The target is a roadblock/LC7 domain-containing protein from Streptomyces.

Target sequence: MSVPAYASVAEILAAVRVNVMGVSGTVLSTVDGLLVAADTESSHPESVAALSASAHSIAWRLAAETGGGALRELVTRSAGRHVVIEAVGERALLTVIGDEGLDMTGLGSELSDAVERLAAILRGDAPA

Starting minibinder sequence: LEEEIREVIRMLEEFVDDPDFGQVARINIAMLEAVRDDPEELRKAMRIARNLARVARKRRAERQ

Folding the sequences together gives this model.
């Protein structure tokens, strides 16, 4: 029947929101900016996907130009929101939208788990 | 030589003065120029730019 994740992408995205104080949304997209899935009420997830890809690609190039290793994450800090973008495997991005109270320390471990599980799902959907 | 690059730049140029997407459109044009001589990076940059322009067009239409 279905090949996509059974402990599903939607459940992993929601877990980040419920387990980390201050997270208001999560968006999974391709590195090219196409929306895959979202758990958010307050944004336009297609816009988040497209803008996240643009920002991540520029940040990756900046890391390379400045002596760089692999980009670990991109963080934006705005007056009322913080956004964190991390790669999921080679082909996807996870974008976390948080408010002023976003627990960055708690987010770090929860995001690492989410990225690993999402990457495993995306690998398992590819033919061997 | 690259009709495709020119097409993508034209798509982005429609939005360079857009109040929501103007700066990111201008930055994407600059990125295409910066990677123009690296075909793998150029193809990636063009895919990102096309998707950005499509989203920008949708969002502008919603403002009307």
């Amino acid at each position: 029947m279905s090949v996509p994740a059974y402990a599903s992408v939607a459940e992993i995205l929601a877990a980040v929101r419920v387990n980390v104080m201050g997270v208001s949304g999560t968006v999974l997209s391709t590195v090219d900016g196409l929306l895959v899935a979202a758990d958010t009420e307050s944004s336009h997830p297609e816009s988040v996907a497209a803008l996240s890809a643009s920002a991540h690609s520029i940040a990756w190039r900046l890391a390379a130009e400045t002596g760089g290793g692999a980009l670990r994450e991109l963080v934006t800090r705005s007056a009322g929101r913080h956004v964190v973008i991390e790669a999921v495997g080679e082909r996807a991005l996870l974008t976390v939208i948080g408010d002023e109270g976003l627990d960055m320390t708690g987010l770090g471990s929860e995001l690492s788990d989410a990225v690993e599980r999402l990457a495993a799902i995306l690998r398992g959907d590819a033919p061997a | 030589l690259e009709e495709e690059i020119r097409e993508v730049i034209r798509m982005l140029e429609e939005f360079v003065d857009d109040p929501d997407f103007g700066q990111v459109a201008r930055i994407n044009i600059a990125m295409l120029e910066a990677v123009r001589d690296d075909p793998e990076e150029l193809r990636k940059a063009m895919r990102i730019a096309r998707n950005l322009a499509r989203v920008a067009r949708k969002r502008r239409a919603e403002r009307q």

All structures and binding changes described here are computed predictions, not laboratory measurements.

With the substitutions D20Q and F21W, would the starting binder be predicted to hold the target more firmly?

Result: Yes, more firmly. Binder Trp21, in helix 2, rests against target Leu51 as phenylalanine did, perhaps covering it better, and binder Leu52 gains contact with target Ala50. Loop position 20 makes no lasting contact either way, but neither substitution is tested alone. This variant becomes the current lead, the basis for further variants until one improves on it.

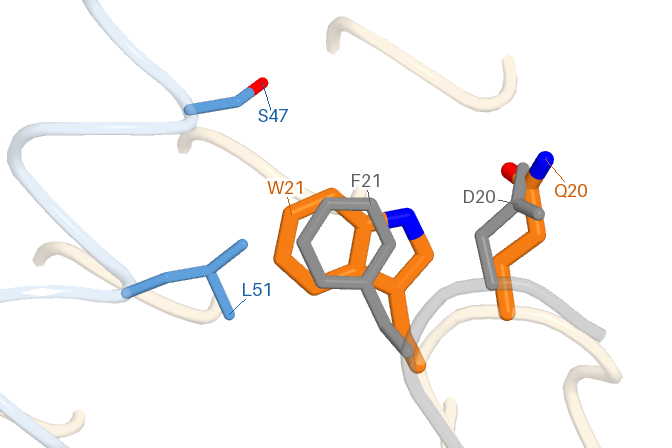
F21W and D20Q near target Ser47 and Leu51, with old side chains gray, new ones orange and target residues blue. Throughout, dashed lines are the polar contacts of just the one model drawn; a bond that most other predictions lack is treated as absent in the text.

Do I27A and A34L weaken the current lead's predicted binding?

Result: No, they strengthen it, and both are kept. In helix 2, Ala27 largely gives up isoleucine's contact with target Ile58, while Leu34 settles against target Arg61, which alanine only grazed. Binder Glu41 also gains a salt bridge to Arg61, so the gains there may outweigh the loss.

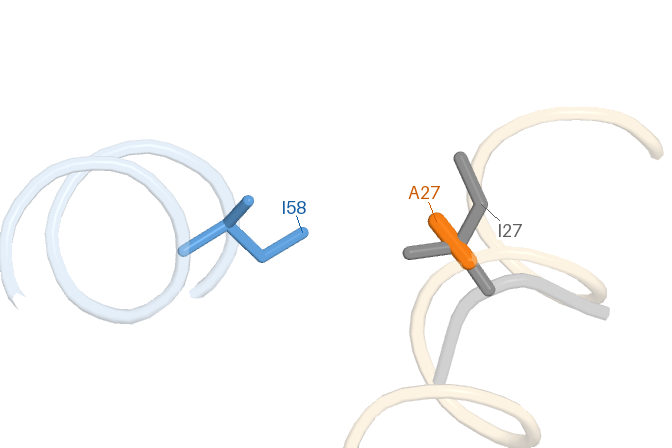
I27A beside target Ile58.

Is the M46L variant predicted to be better, worse or a tie?

Result: A tie, so the current lead stands. Neither methionine nor leucine at this helix 3 position steadily touches the target, which probably explains the indifference.

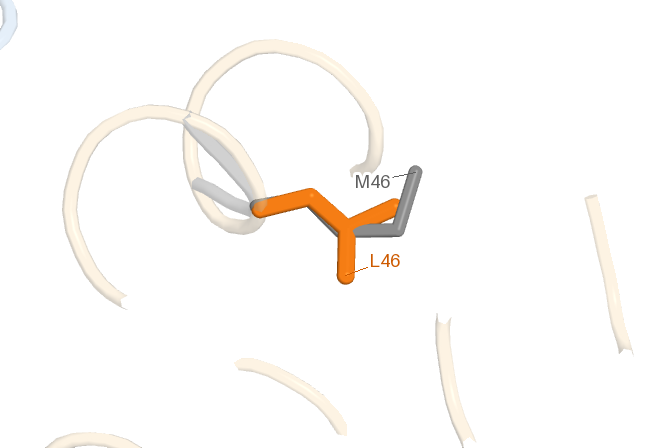
M46L, with no target residue near enough to draw.

Would M31H with E41F give a firmer predicted hold?

Result: No, a looser one. Binder Met31 lies against target Ile58 and Arg61, whereas the more polar histidine meets Ser57 and Ile58. Binder Phe41 contacts target Trp60 and Arg61 but cannot form glutamate's salt bridge. Either change could be responsible.

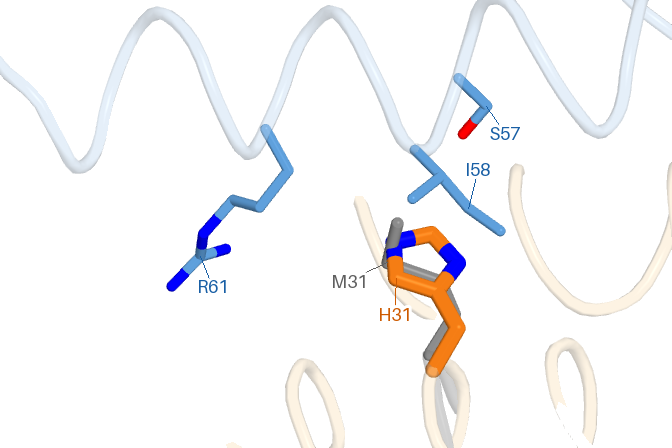
M31H among target Ser57, Ile58 and Arg61.

Does R59N make this a weaker binder in the prediction?

Result: Yes, weaker. Arg59, late in binder helix 3, hydrogen-bonds to target His44 and Ser47 and leans on the histidine. Asparagine only brushes both, probably because it is too short.

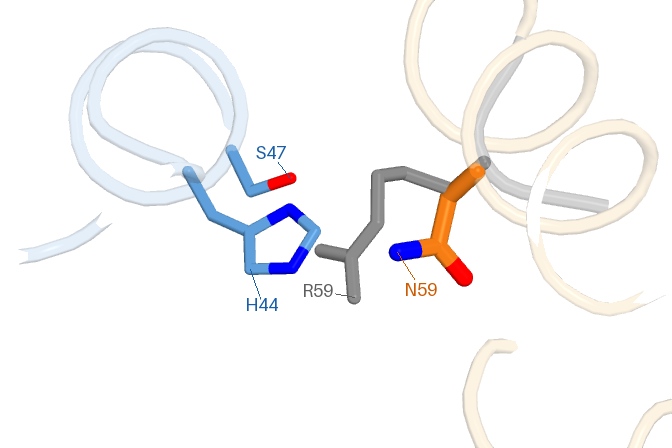
R59N beside target His44 and Ser47.

Which tag fits the prediction for M31F: better, worse or tie?

Result: Better, and Phe31 joins the current lead. It contacts target Ile58 and Arg61 as methionine did, and binder Glu41 now also nestles against Arg61. A rigid, flat ring may fit better over the isoleucine and the arginine's hydrocarbon stem.

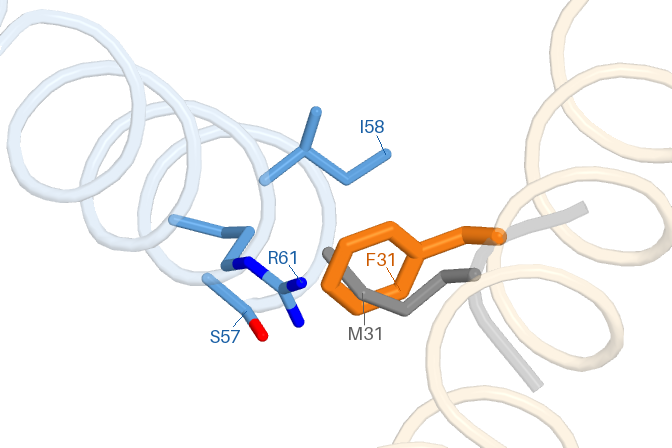
M31F among target Ser57, Ile58 and Arg61.

Would a binder carrying F31L and N51Y be expected to grip more firmly?

Result: No, far less firmly. Binder Leu31 only skims the patch that phenylalanine covered, and Glu41 loses its packing against target Arg61. In helix 3, Asn51 hydrogen-bonds to the backbone of target Gly33 and touches target Leu34; tyrosine lies against Asp32 and Leu34 without that bond. Both sites may contribute.

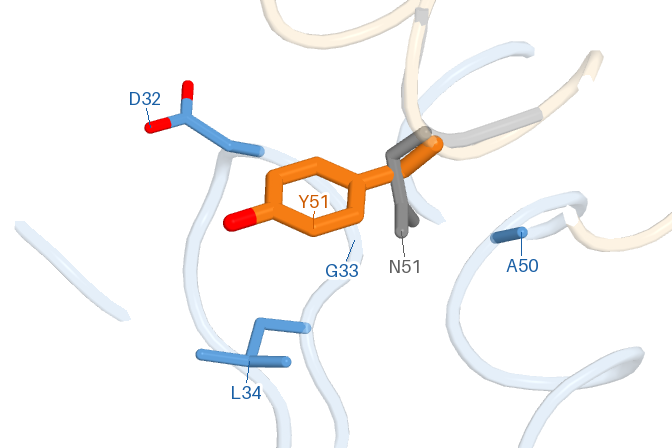
N51Y near target Asp32, Gly33, Leu34 and Ala50.

Does returning binder position 34 to alanine, L34A, weaken modelled binding?

Result: Yes, it does. Leucine in the current lead and alanine in the variant both merely graze target Arg61, so the contacts do not explain the drop.

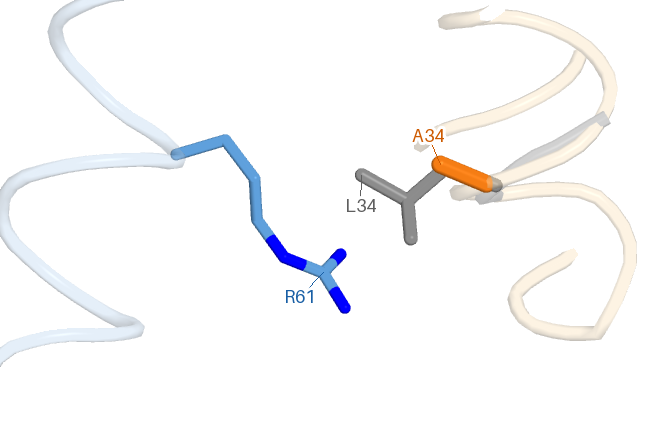
L34A beside target Arg61.

Does the variant with R47N and N51Y compute as better, worse or a tie?

Result: Worse, by a large margin. Binder Asn47 still touches target Asp32 but lacks arginine's salt bridge to it. Binder Tyr51 loses both the bond to target Gly33 and the contact with target Leu34. This target loop seems to need its polar partners, though the two effects cannot be separated.

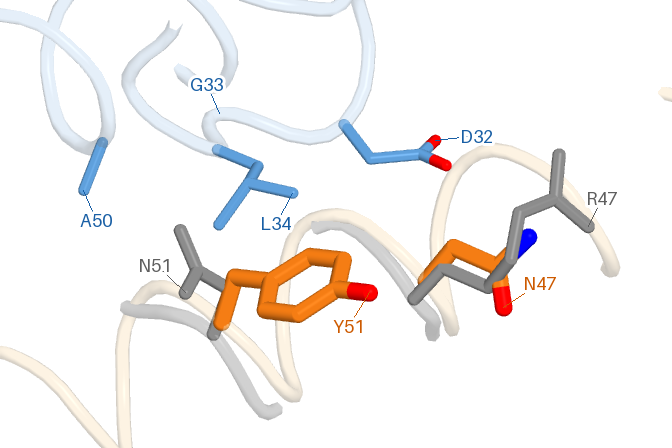
N51Y and R47N near target Asp32, Gly33, Leu34 and Ala50.

Would L52H and E62Q tighten the predicted hold?

Result: No, they loosen it greatly. Binder Leu52 sits on target Ala50 and Leu51. Histidine keeps Leu51 and hydrogen-bonds to target Ser54, while binder Asn28 loses its own bond to that serine. Binder position 62 loses only a faint touch on target His44, so a polar ring on a nonpolar patch is the likelier cause.

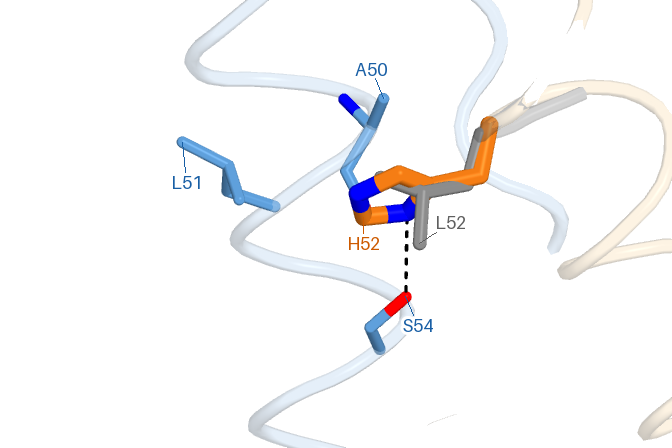
L52H among target Ala50, Leu51 and Ser54.

Is binding expected to weaken with V35G and L52A?

Result: Yes, sharply. Binder Ala52 hardly reaches target Ala50 and Ser54, giving up leucine's packing. Gly35 drops a light contact with target Arg61 and may destabilize helix 2. Binder Lys44 gains contact with target Val31, but binder Arg36 comes near the like-charged Arg61. Several effects may add up.

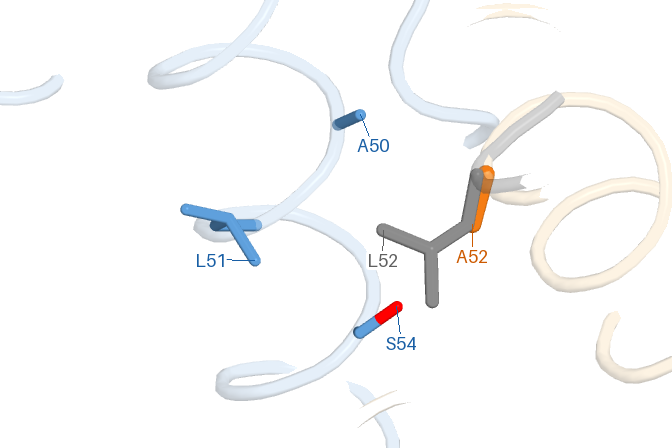
L52A among target Ala50, Leu51 and Ser54.

Better, worse or tie: what is predicted for F31I with R59K?

Result: Much worse. Binder Ile31 keeps target Ile58 but misses Arg61. Binder Lys59 retains the positive charge yet loses the hydrogen bonds to target His44 and Ser47, suggesting that charge alone cannot hold them. Binder Glu41 and Leu52 also lose packing, and neither substitution can be singled out.

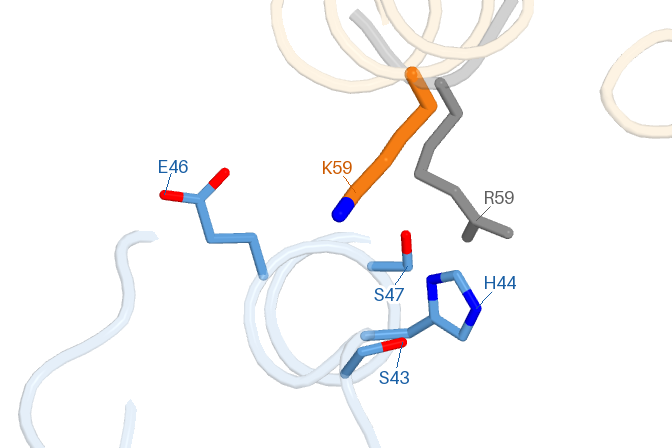
R59K near target Ser43, His44, Glu46 and Ser47.

With W21Y and F31I, would the modelled binder hold on more firmly?

Result: No, much less firmly. Binder Tyr21 stays on target Leu51 and adds a hydrogen bond to Ser47, but Ile31 again misses target Arg61. Binder Glu41 and Leu52 lose their packing too, and these losses apparently outweigh the new bond.

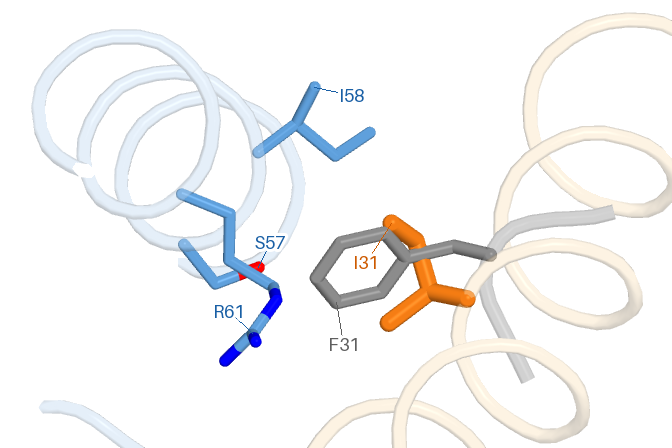
F31I among target Ser57, Ile58 and Arg61.

Do W21M and I48N lower the predicted affinity?

Result: Yes, greatly. Binder Met21 scarcely meets target Leu51, where tryptophan rested. Ile48, in binder helix 3, spans target Asp32, Ala53 and Ser54, whereas asparagine keeps only Asp32. Lost nonpolar packing at either site could account for the decline.

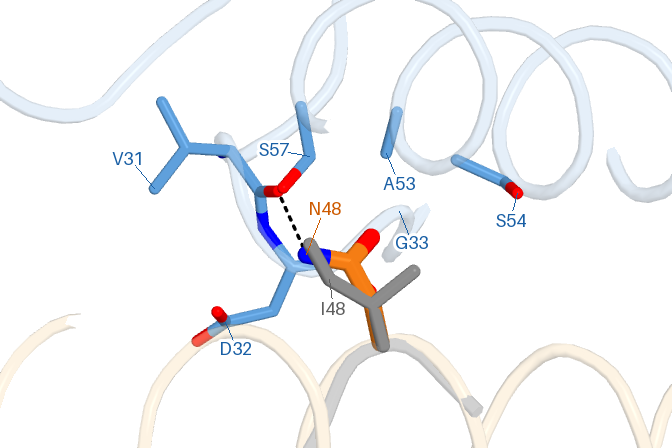
I48N near target Asp32, Ala53, Ser54 and their neighbours.

How should the prediction for F31N be tagged: better, worse or tie?

Result: Far worse. Binder Asn31 touches target Ile58 but not Arg61. Binder Glu41 loses both its packing and its salt bridge with that arginine, although binder Val35 gains contact there. This lone substitution supports the inference that position 31 needs a large nonpolar side chain.

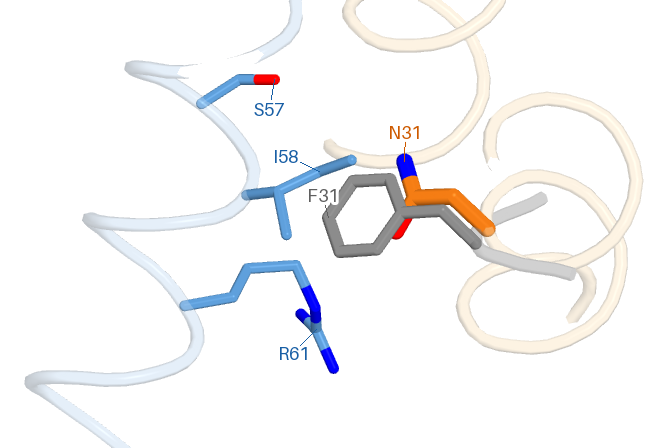
F31N among target Ser57, Ile58 and Arg61.

Would K44R with R59I make the computed grip firmer?

Result: No, less firm. Binder position 44 touches the target only lightly with either residue. Ile59 still lies against target His44 but cannot make arginine's hydrogen bonds, the likelier cost. New contacts from binder Val55 to target Glu46 and binder Glu62 to target His44 evidently do not compensate.

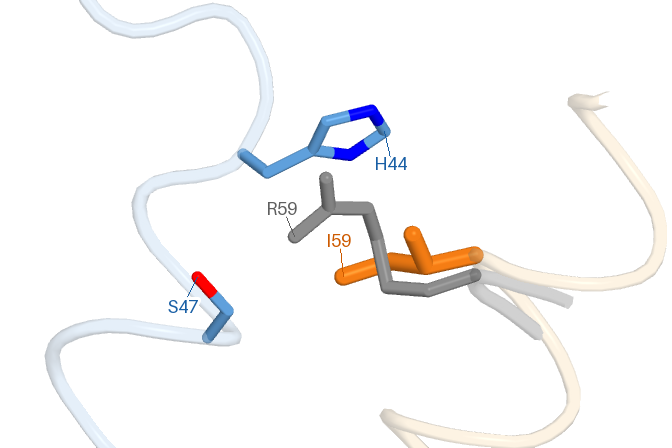
R59I beside target His44 and Ser47.

Do I48S and K58A make for a weaker predicted binder?

Result: Yes, much weaker. The small, polar Ser48 keeps target Asp32 but leaves Ala53 and Ser54. Ala58 loses just a glancing contact with target Glu46, which binder Val55 now meets, so position 48 probably matters more.

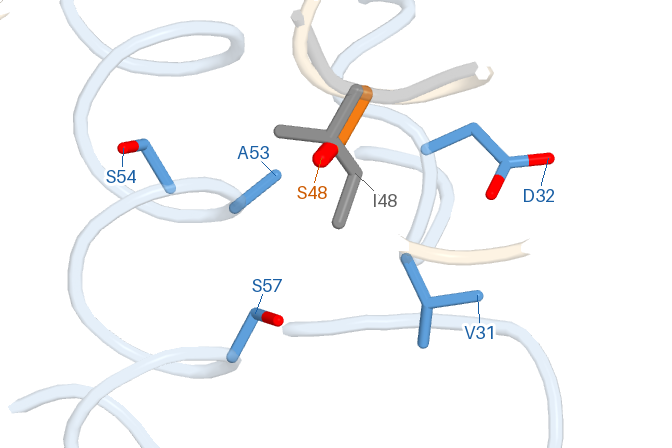
I48S near target Val31, Asp32, Ala53, Ser54 and Ser57.

Is the variant with N28S and D37N expected to be better, worse or a tie?

Result: Worse. Asn28, in binder helix 2, hydrogen-bonds to target Ser54, while the shorter serine makes no lasting contact. Binder loop position 37 has none before or after, which points to the lost bond without proving it the cause.

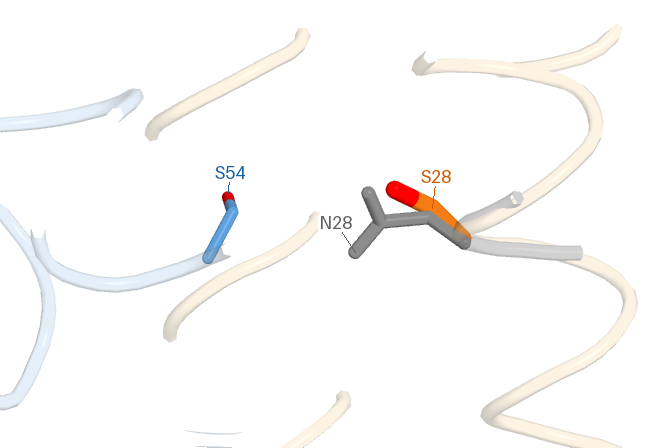
N28S beside target Ser54.

Would L34W and I48Y let the binder hold more firmly in the prediction?

Result: No, far less firmly. Binder Trp34 presses on target Arg61 and Glu65, where leucine made little contact. Tyr48 keeps isoleucine's partners and adds a hydrogen bond to target Ser57. However, binder Glu41 loses its packing and salt bridge with Arg61. The bulky rings may crowd the interface, though the contacts do not settle this.

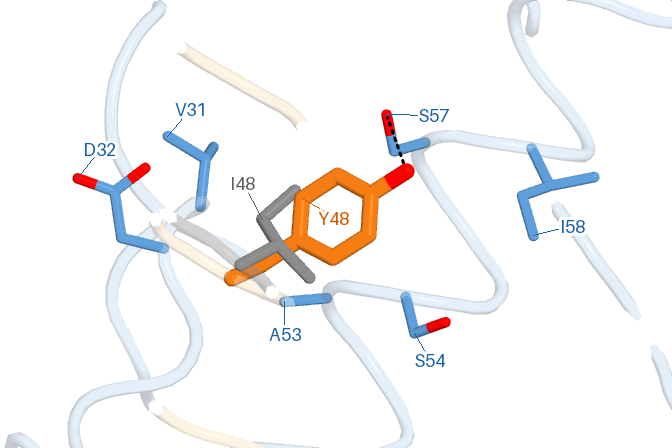
I48Y near target Asp32, Ala53, Ser54, Ser57 and their neighbours.

The best design overall carries D20Q, F21W, I27A, M31F and A34L, and is predicted to bind far better than the starting binder.

Final sequence: LEEEIREVIRMLEEFVDDPQWGQVARANIAFLELVRDDPEELRKAMRIARNLARVARKRRAERQ

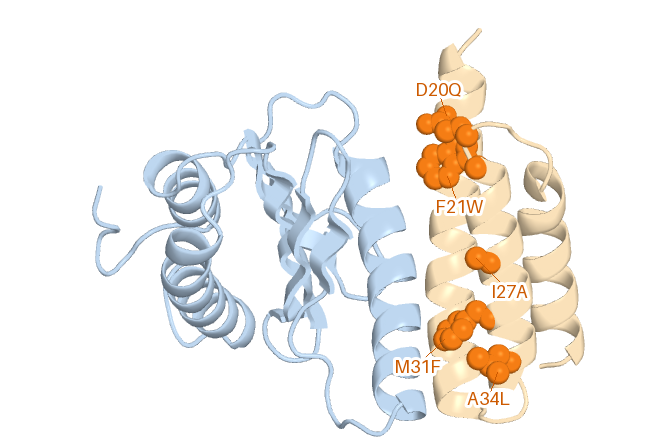
The final complex, with the target pale blue, the binder pale orange and side chains that differ from the start as orange spheres.

Against this target, the predictions favor nonpolar side chains along the helix running through target Ala50 to Arg61. Binder Trp21 and Val24 cover target Leu51, and the aromatic Phe31 spans target Ile58 and Arg61. From binder helix 3, the aliphatic Ile48 meets target Asp32, Ala53 and Ser54, while Leu52 and Val55 gather around target Ala50. Leucine is preferred to alanine at binder position 34, for unclear reasons.

Around this core, they favor polar side chains with suitable reach and charge: binder Asn28 for target Ser54, Glu41 for target Arg61, Arg47 for target Asp32, Asn51 for the backbone of target Gly33, and Arg59 for target His44 and Ser47.

The clearest things to avoid are asparagine at binder position 31 or 59 and alanine at 34, each tested alone. Paired substitutions also argue against small or polar residues at 48 and 52, branched aliphatic ones at 31, tyrosine at 51, and extra contacts that come at the expense of existing salt bridges and hydrogen bonds.